Editing a minibinder against pyrroline-5-carboxylate reductase

A tryptophan on a strand of pyrroline-5-carboxylate reductase, an enzyme of proline synthesis, marks this binding site, which also takes in nearby helices and loops. A 93-residue minibinder meets the site with its first and third helices. Every structure and outcome here is computed from a modelled interface, and none is measured.

Target sequence: MATALNKNICFIGGGNMAQALIGGLLSRGLPTTRITVSDPVEQIRHILEEKGIQTTIDNVEAVQHADVVVLAVKPQVLATVLQPLKGLLSDKLVISIIAGAEIQTISDLIGGSQRVVRVMPNTPALVQTGAHGIYAPEAVNAQDRELTSQILAATGLTIWVESEAQIDAVTAVSGSGPAYFFYLMESMIRAGKNLGLDEKVATALTLQTALGAAQMAITSSNSPAELRKNVTSPNGTTQAALEVFDRAQISQNIQAALAAAQKRSQELAQELSDKTKSV

Starting binder: SRGAGLEASQRLVSRLMNFIAAGKIDQRTIRELRSDAESYIREVTANRPDFDRLPIRIALAQYQRFRRFLRDNGQPDDPADERIIEALARLGA

The predicted pose of the binder on its target:
Amino acid sequence: MATALNKNICFIGGGNMAQALIGGLLSRGLPTTRITVSDPVEQIRHILEEKGIQTTIDNVEAVQHADVVVLAVKPQVLATVLQPLKGLLSDKLVISIIAGAEIQTISDLIGGSQRVVRVMPNTPALVQTGAHGIYAPEAVNAQDRELTSQILAATGLTIWVESEAQIDAVTAVSGSGPAYFFYLMESMIRAGKNLGLDEKVATALTLQTALGAAQMAITSSNSPAELRKNVTSPNGTTQAALEVFDRAQISQNIQAALAAAQKRSQELAQELSDKTKSV
Amino acid sequence: SRGAGLEASQRLVSRLMNFIAAGKIDQRTIRELRSDAESYIREVTANRPDFDRLPIRIALAQYQRFRRFLRDNGQPDDPADERIIEALARLGA
């Protein structure tokens, strides 16, 4: 069984998600000497160096001794970052968390590697409760898949999807999903204030209720639909509120919203692919 | 550490969820998942009270879904699953 604890891991890009993954690896006991981070931003390198992490600005140097390379840069710089690495990643597991970067696009830029795994993380990974959607082609073997899962596990669930196209659905659900929950919280806080609550009170009630409902749902053998029915007394206040949601077709609006996010994810992937081909 | 308990739960839960999502009965994988759950129980037991209960309750709920999936796909009840569920329930109480 592969273990991350005896692998040299390089991060290309040291932003918040990379830092969360690094924190998870360190908490598992990976020595700091096995992690290298390349990032052009001095402040980011300083933060990491304070944790004992080796840093550089030279991506070629950073990947030299790595067994695993995590690509964590913004999509806008994908070609600029990867083209100098062409031919240097062939014996390495490449894990990409870059939005919109399809495996073929990455593989072409780095010289045709077959060991590229695509991950769609989400921002709750920063609090160790992320949901990572993962796709890997058949050429990625069981050991590389297990290693990928181990690298991600400290920051969230690891859910493998059956096709790369499903990563766009993952993006719609869990990639953008935190914003949907923040939007609901913001709306409830505003509504509570309109009902006469102080802002601090409406905020505390809303956030605590969201936390509690999520914990009930994730620890229950009952579905969210069943849980909802169980707290909806006949002719009660909850029923009155949910009837407003039903008349407003909230469920259908959520379907349309996620379809829009999925479509936008597909468009971004195409735009990125088109840009890298013209380079 | 407390982060280790959350990670251990997330690893087990992810493996169980991925098995269910694949929708295929594979006896080797079923045995491995049972072994993984038993290893998780040993780790939690060795680290009490340092591990938080919420991750344990999440692991319990997902293991119950795994057992239900096996039943729905014609697999016979296995006493190991009952012992695992009972242990997780006790540890997460």

Each variant edits the current lead, initially the starting binder, and its edits carry forward only if it takes the lead.

The first variant combines A22Q, A61I and Q64I. Binder A61 rests on target T219, while A22 and Q64 graze target E162 and S221. Predicted affinity decreases sharply. The binder cannot be placed reliably, so no contacts explain the loss.

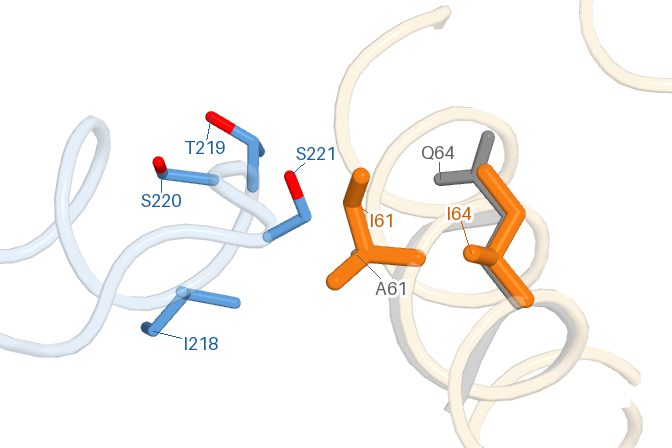
A61I and Q64I near target I218 to S221, with old side chains gray, new ones orange and target residues blue. Each close-up shows one of several predicted models, with close polar atoms joined by dashes; a bond that most other predictions lack is treated as absent in the text.

Next come E7A, Q10N and R11L in helix 1. Binder E7 forms a salt bridge with target R28, Q10 hydrogen-bonds to the target A153 backbone, and R11 lies near R28. Predicted affinity increases, making this the current lead. A7 still touches R28, N10 keeps the backbone bond, and L11 lies against target S149, Q150 and A153. Trading charge repulsion for nonpolar packing may help, though no edit is isolated.

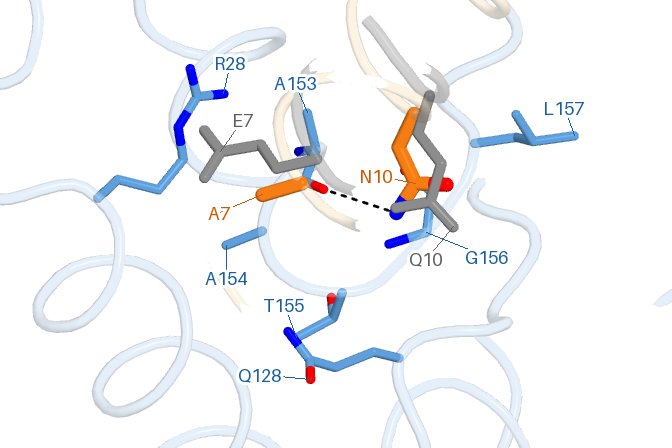
Q10N and E7A with target R28, Q128 and A153 to L157.

G5A changes a helix 1 residue with no lasting contact, and I58A shortens a helix 3 side chain resting on target I218. The pair is expected to enhance affinity and is kept. A58 only brushes the target, but binder A7, A61 and R65 gain contacts with target A153, S220 and S221, respectively. Helix 3 may settle closer, and replacing glycine may steady helix 1.

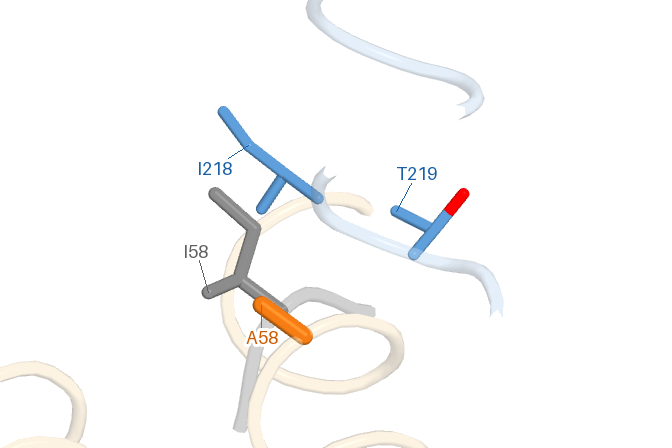
I58A beside target I218 and T219.

A7E comes with R68Q. Binder A7 sits against target R28, A153 and A154, and R68 in helix 3 bonds to the target S221 backbone. A large decrease in predicted affinity follows. The R28 salt bridge returns while Q68 loses contact, suggesting that the bridge cannot make up for the backbone bond.

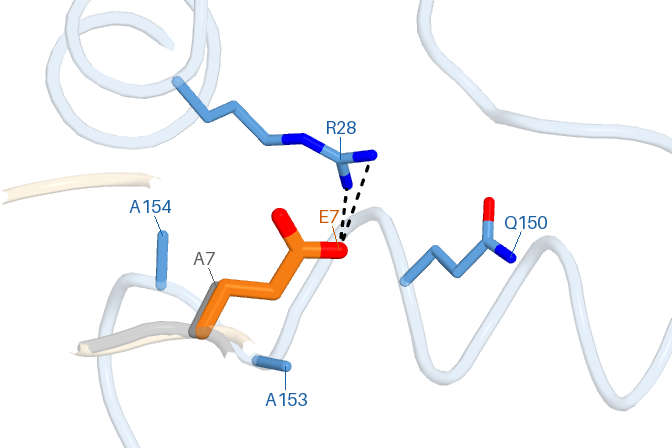
A7E among target R28, Q150, A153 and A154.

A7F, R15N and Q64A alter that same alanine, a salt bridge to target E146, and a contact with target S221. Predicted affinity decreases. F7 reaches target Q150, but N15 and A64 both disengage, which plausibly outweighs the added packing.

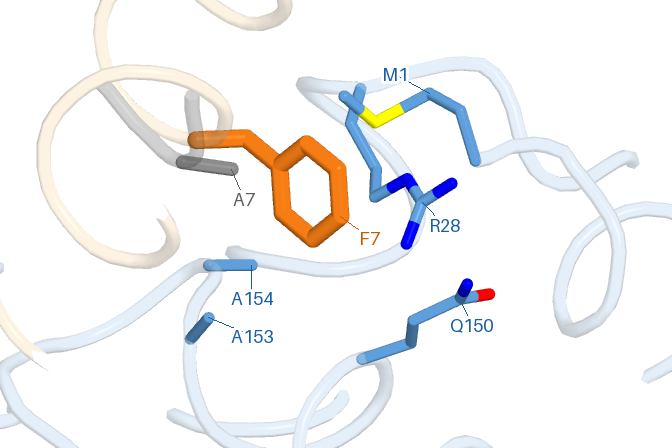
A7F with target M1, R28, Q150, A153 and A154.

Another variant joins A7E, beside target R28, to A61G and Q64R, where the old residues cover target T219 to S221. It is expected to reduce affinity. The salt bridge forms again and R64 still meets S221, but G61 hardly reaches the surface. Glycine may cost both packing and helix stability.

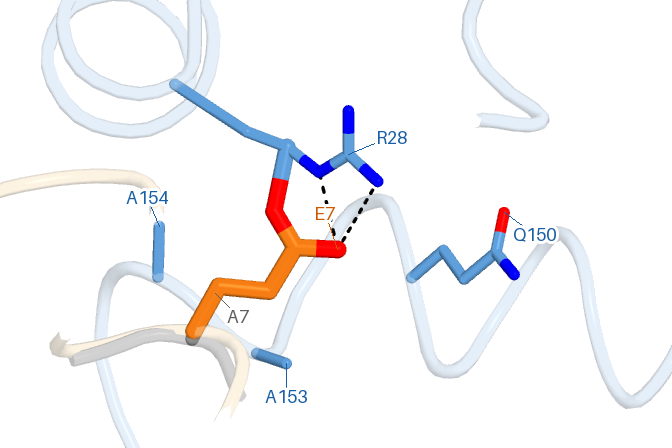
A7E shown with target R28, Q150, A153 and A154.

A7R and L11F enlarge two binder residues that share target A153, with L11 also touching target S149. Predicted affinity decreases steeply, and no dependable pose emerges. Crowding, or repulsion from target R28, is possible, but there are no contacts to check.

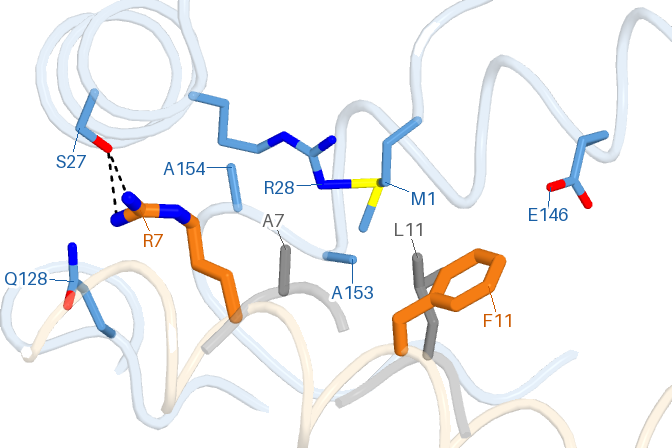
A7R and L11F near target R28, E146, A153 and A154.

L11Q replaces the leucine on target S149 and A153, while R65E replaces a helix 3 arginine bonded to the target S220 backbone. Together they are expected to reduce affinity. Q11 bonds to target E146 but leaves S149, and E65 loses the backbone bond, probably because glutamate cannot donate to a carbonyl.

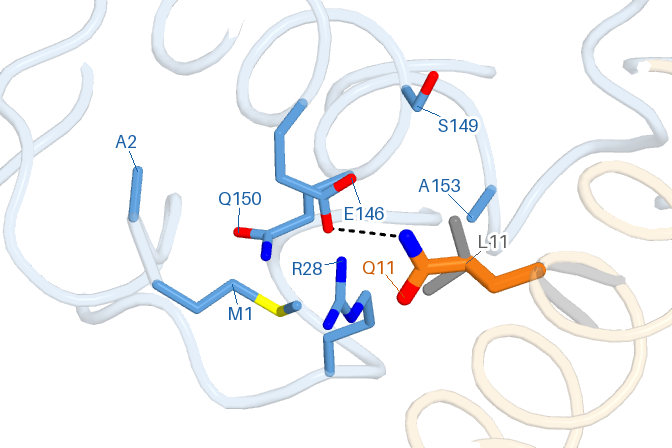
L11Q beside target E146, S149, Q150 and A153.

N10R and V13T change two helix 1 residues lying on target L157, with N10 also bonded to the target A153 backbone. Predicted affinity decreases. T13 keeps its contact and R10 bonds instead to the backbones of target Q128 and A154, while binder L6 and A7 lose their hold on those residues. The long arginine may displace its neighbours.

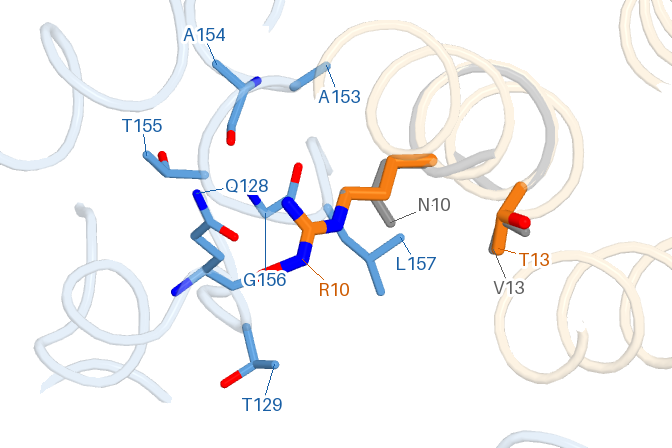
N10R and V13T with target Q128, T129 and A153 to L157.

L12P, at a helix 1 position without steady contact, accompanies A61G and Q64L, whose old residues lie along target T219 to S221. This set is expected to reduce affinity greatly. G61 and L64 only skim the target, and binder N18 stops packing against target W160. Proline and glycine may destabilize both binding helices.

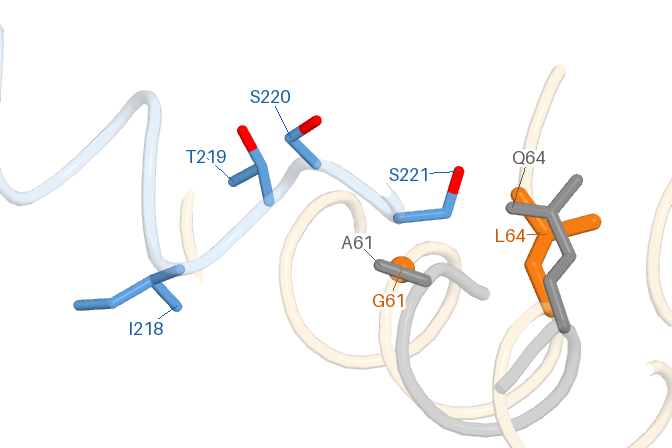
A61G and Q64L along target I218 to S221.

In helix 3, L54F and A58K replace a leucine touching target Q215 and T219 and an alanine grazing target I218 and T219. Predicted affinity is essentially unchanged, so the current lead stays. F54 adds I218, and K58 reaches target L157 and I218. Contacts lost by binder M17, R57 and A61 may cancel those gains.

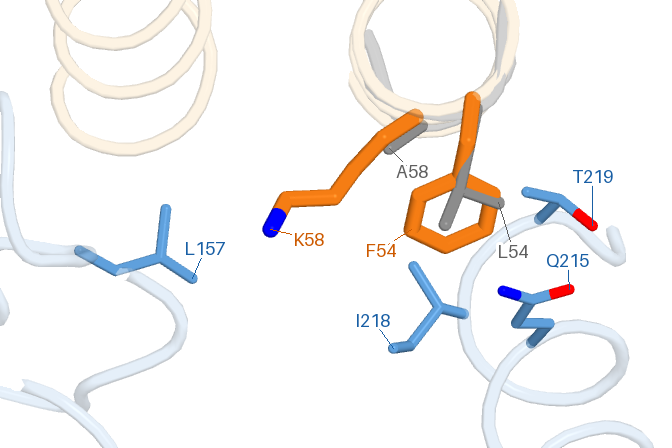
L54F and A58K with target L157, Q215, I218 and T219.

L6Q changes a helix 1 leucine on target Q128, and A58L changes the alanine near target I218. Predicted affinity decreases markedly. Q6 still meets Q128 and L58 packs against target I218 and T219, but binder S1, A7 and L11 each lose a contact. Helix 1 may have shifted, through either edit.

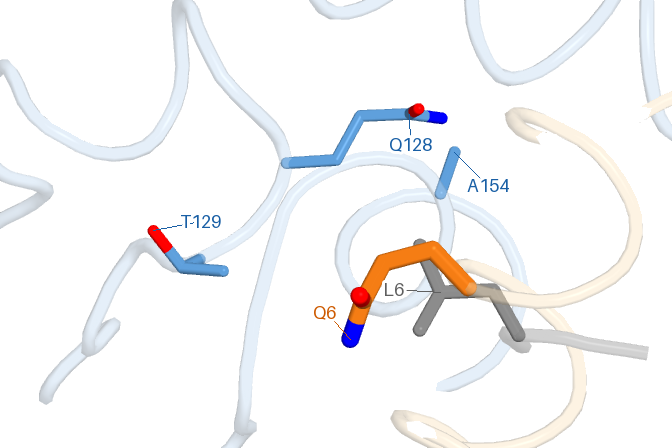
L6Q beside target Q128, T129 and A154.

P55D in helix 3 and Q75E in a loop alter residues with no persistent target contact. Predicted affinity increases, and this variant becomes the current lead. Neither new residue engages the target, although binder L6 gains target A154. The contacts explain little, so the benefit may lie in helix shape or overall charge.

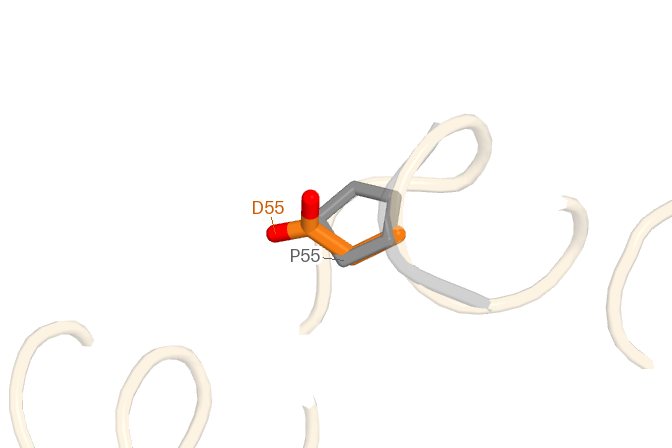
P55D, with no target residue close enough to draw.

A61Q, R65Y and R68K all fall in helix 3. Binder A61 rests on target T219 and S220, R65 bonds to the backbones of target A217 and S220, and R68 to that of target S221. The edits are expected to reduce affinity. Q61 gains a bond to S221, but Y65 and K68 lose the arginines' bonds, perhaps lacking their combination of reach and donor groups.

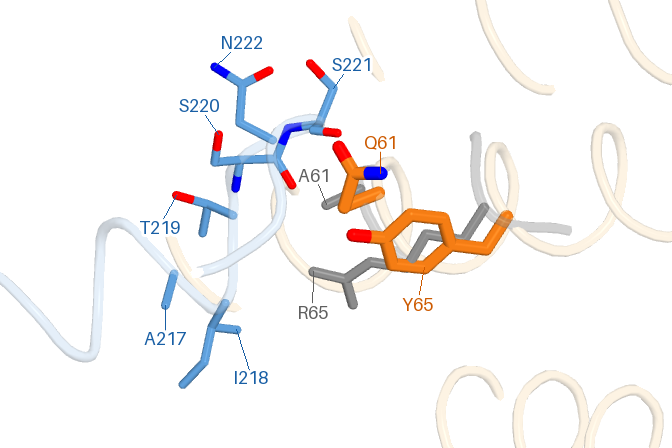
A61Q and R65Y along target A217 to N222.

M17V shortens a helix 1 residue spanning target L157 and I159, and D36M replaces a helix 2 residue touching target M1. Predicted affinity holds about level, and neither edit is kept. V17 retains I159, M36 only grazes M1, and binder R15 and N18 each lose a polar contact. The contacts do not show why this costs so little.

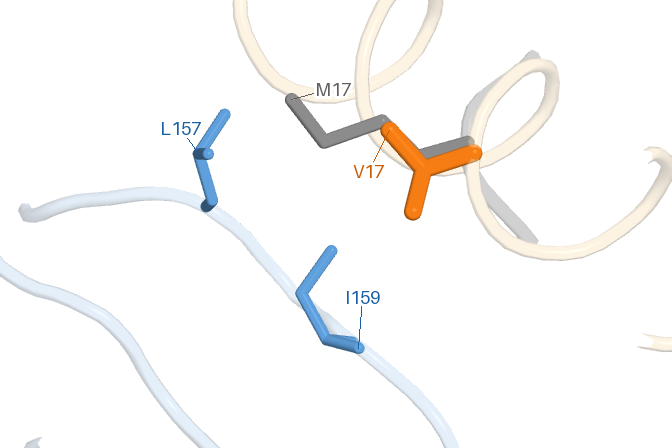
M17V beside target L157 and I159.

N10Y, N18S and A61R come together. Binder N10 bonds to the target A153 backbone, N18 to the backbones of target T158 and W160, and A61 sits on target T219 and S220. The decrease in predicted affinity is large. Y10 and R61 find backbone bonds at target Q128 and S220, but both asparagines' bonds vanish. Serine is probably too short to hold the strand.

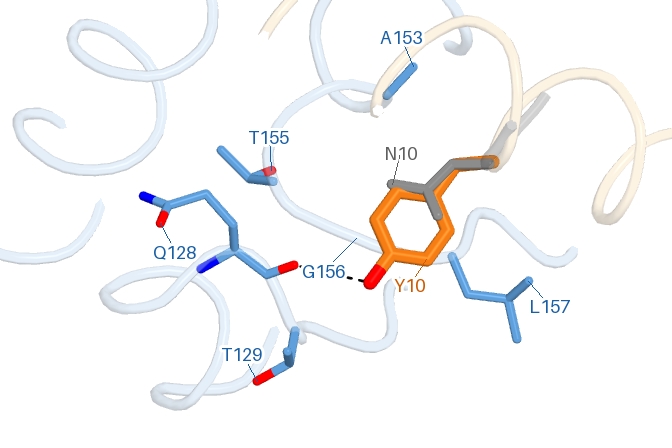
N10Y with target Q128, A153, G156 and L157.

S1M and S14E replace serines that hydrogen-bond to the target S27 backbone and to target T158, respectively. Predicted affinity decreases. The new methionine scarcely meets S27, while E14 bonds to target S149, T158 and W160. Binder N18 loses its grip on the strand, possibly displaced by the longer glutamate.

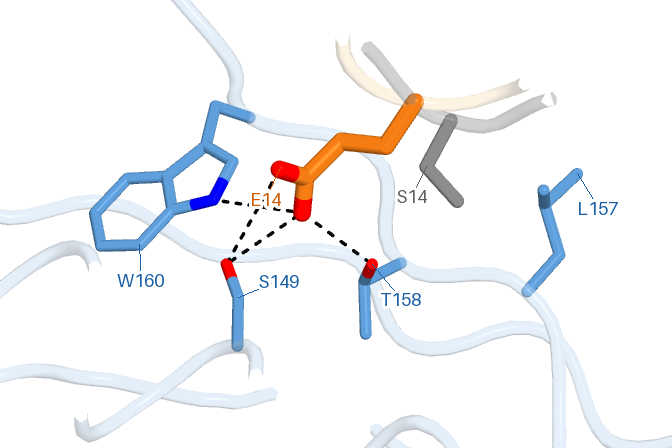
S14E among target S149, L157, T158 and W160.

The best design carries G5A, E7A, Q10N, R11L, P55D, I58A and Q75E. Its interface is modelled with confidence, and its predicted affinity is far above that of the starting binder.

Final binder: SRGAALAASNLLVSRLMNFIAAGKIDQRTIRELRSDAESYIREVTANRPDFDRLDIRAALAQYQRFRRFLRDNGEPDDPADERIIEALARLGA

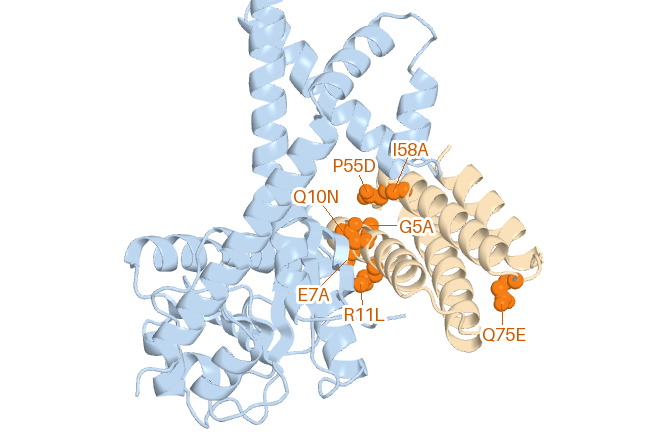
The final complex, with the target pale blue, the binder pale orange and the changed side chains as orange spheres.

The predictions favor a binder that pairs compact packing with hydrogen bonds to the target's backbone. On helix 1, they favor small A7 and nonpolar L6 and L11 near target A153 and A154, with short polar N10, S14 and N18 bonding to target A153, T158 and W160. Nonpolar binder residues at 13 and 17 cover target L157 and I159, and valine appears tolerated at 17. On helix 3, they favor alanine at 58 and 61, Q64 against target S221, and arginines at 65 and 68 reaching the backbone around target S220, although lysine at 58 is tolerated alongside F54.

Because the edits come in groups, these preferences are inferences. The predictions weigh against positive charge near target R28, glycine or proline within the binding helices, and larger side chains that gain contacts at their neighbours' expense.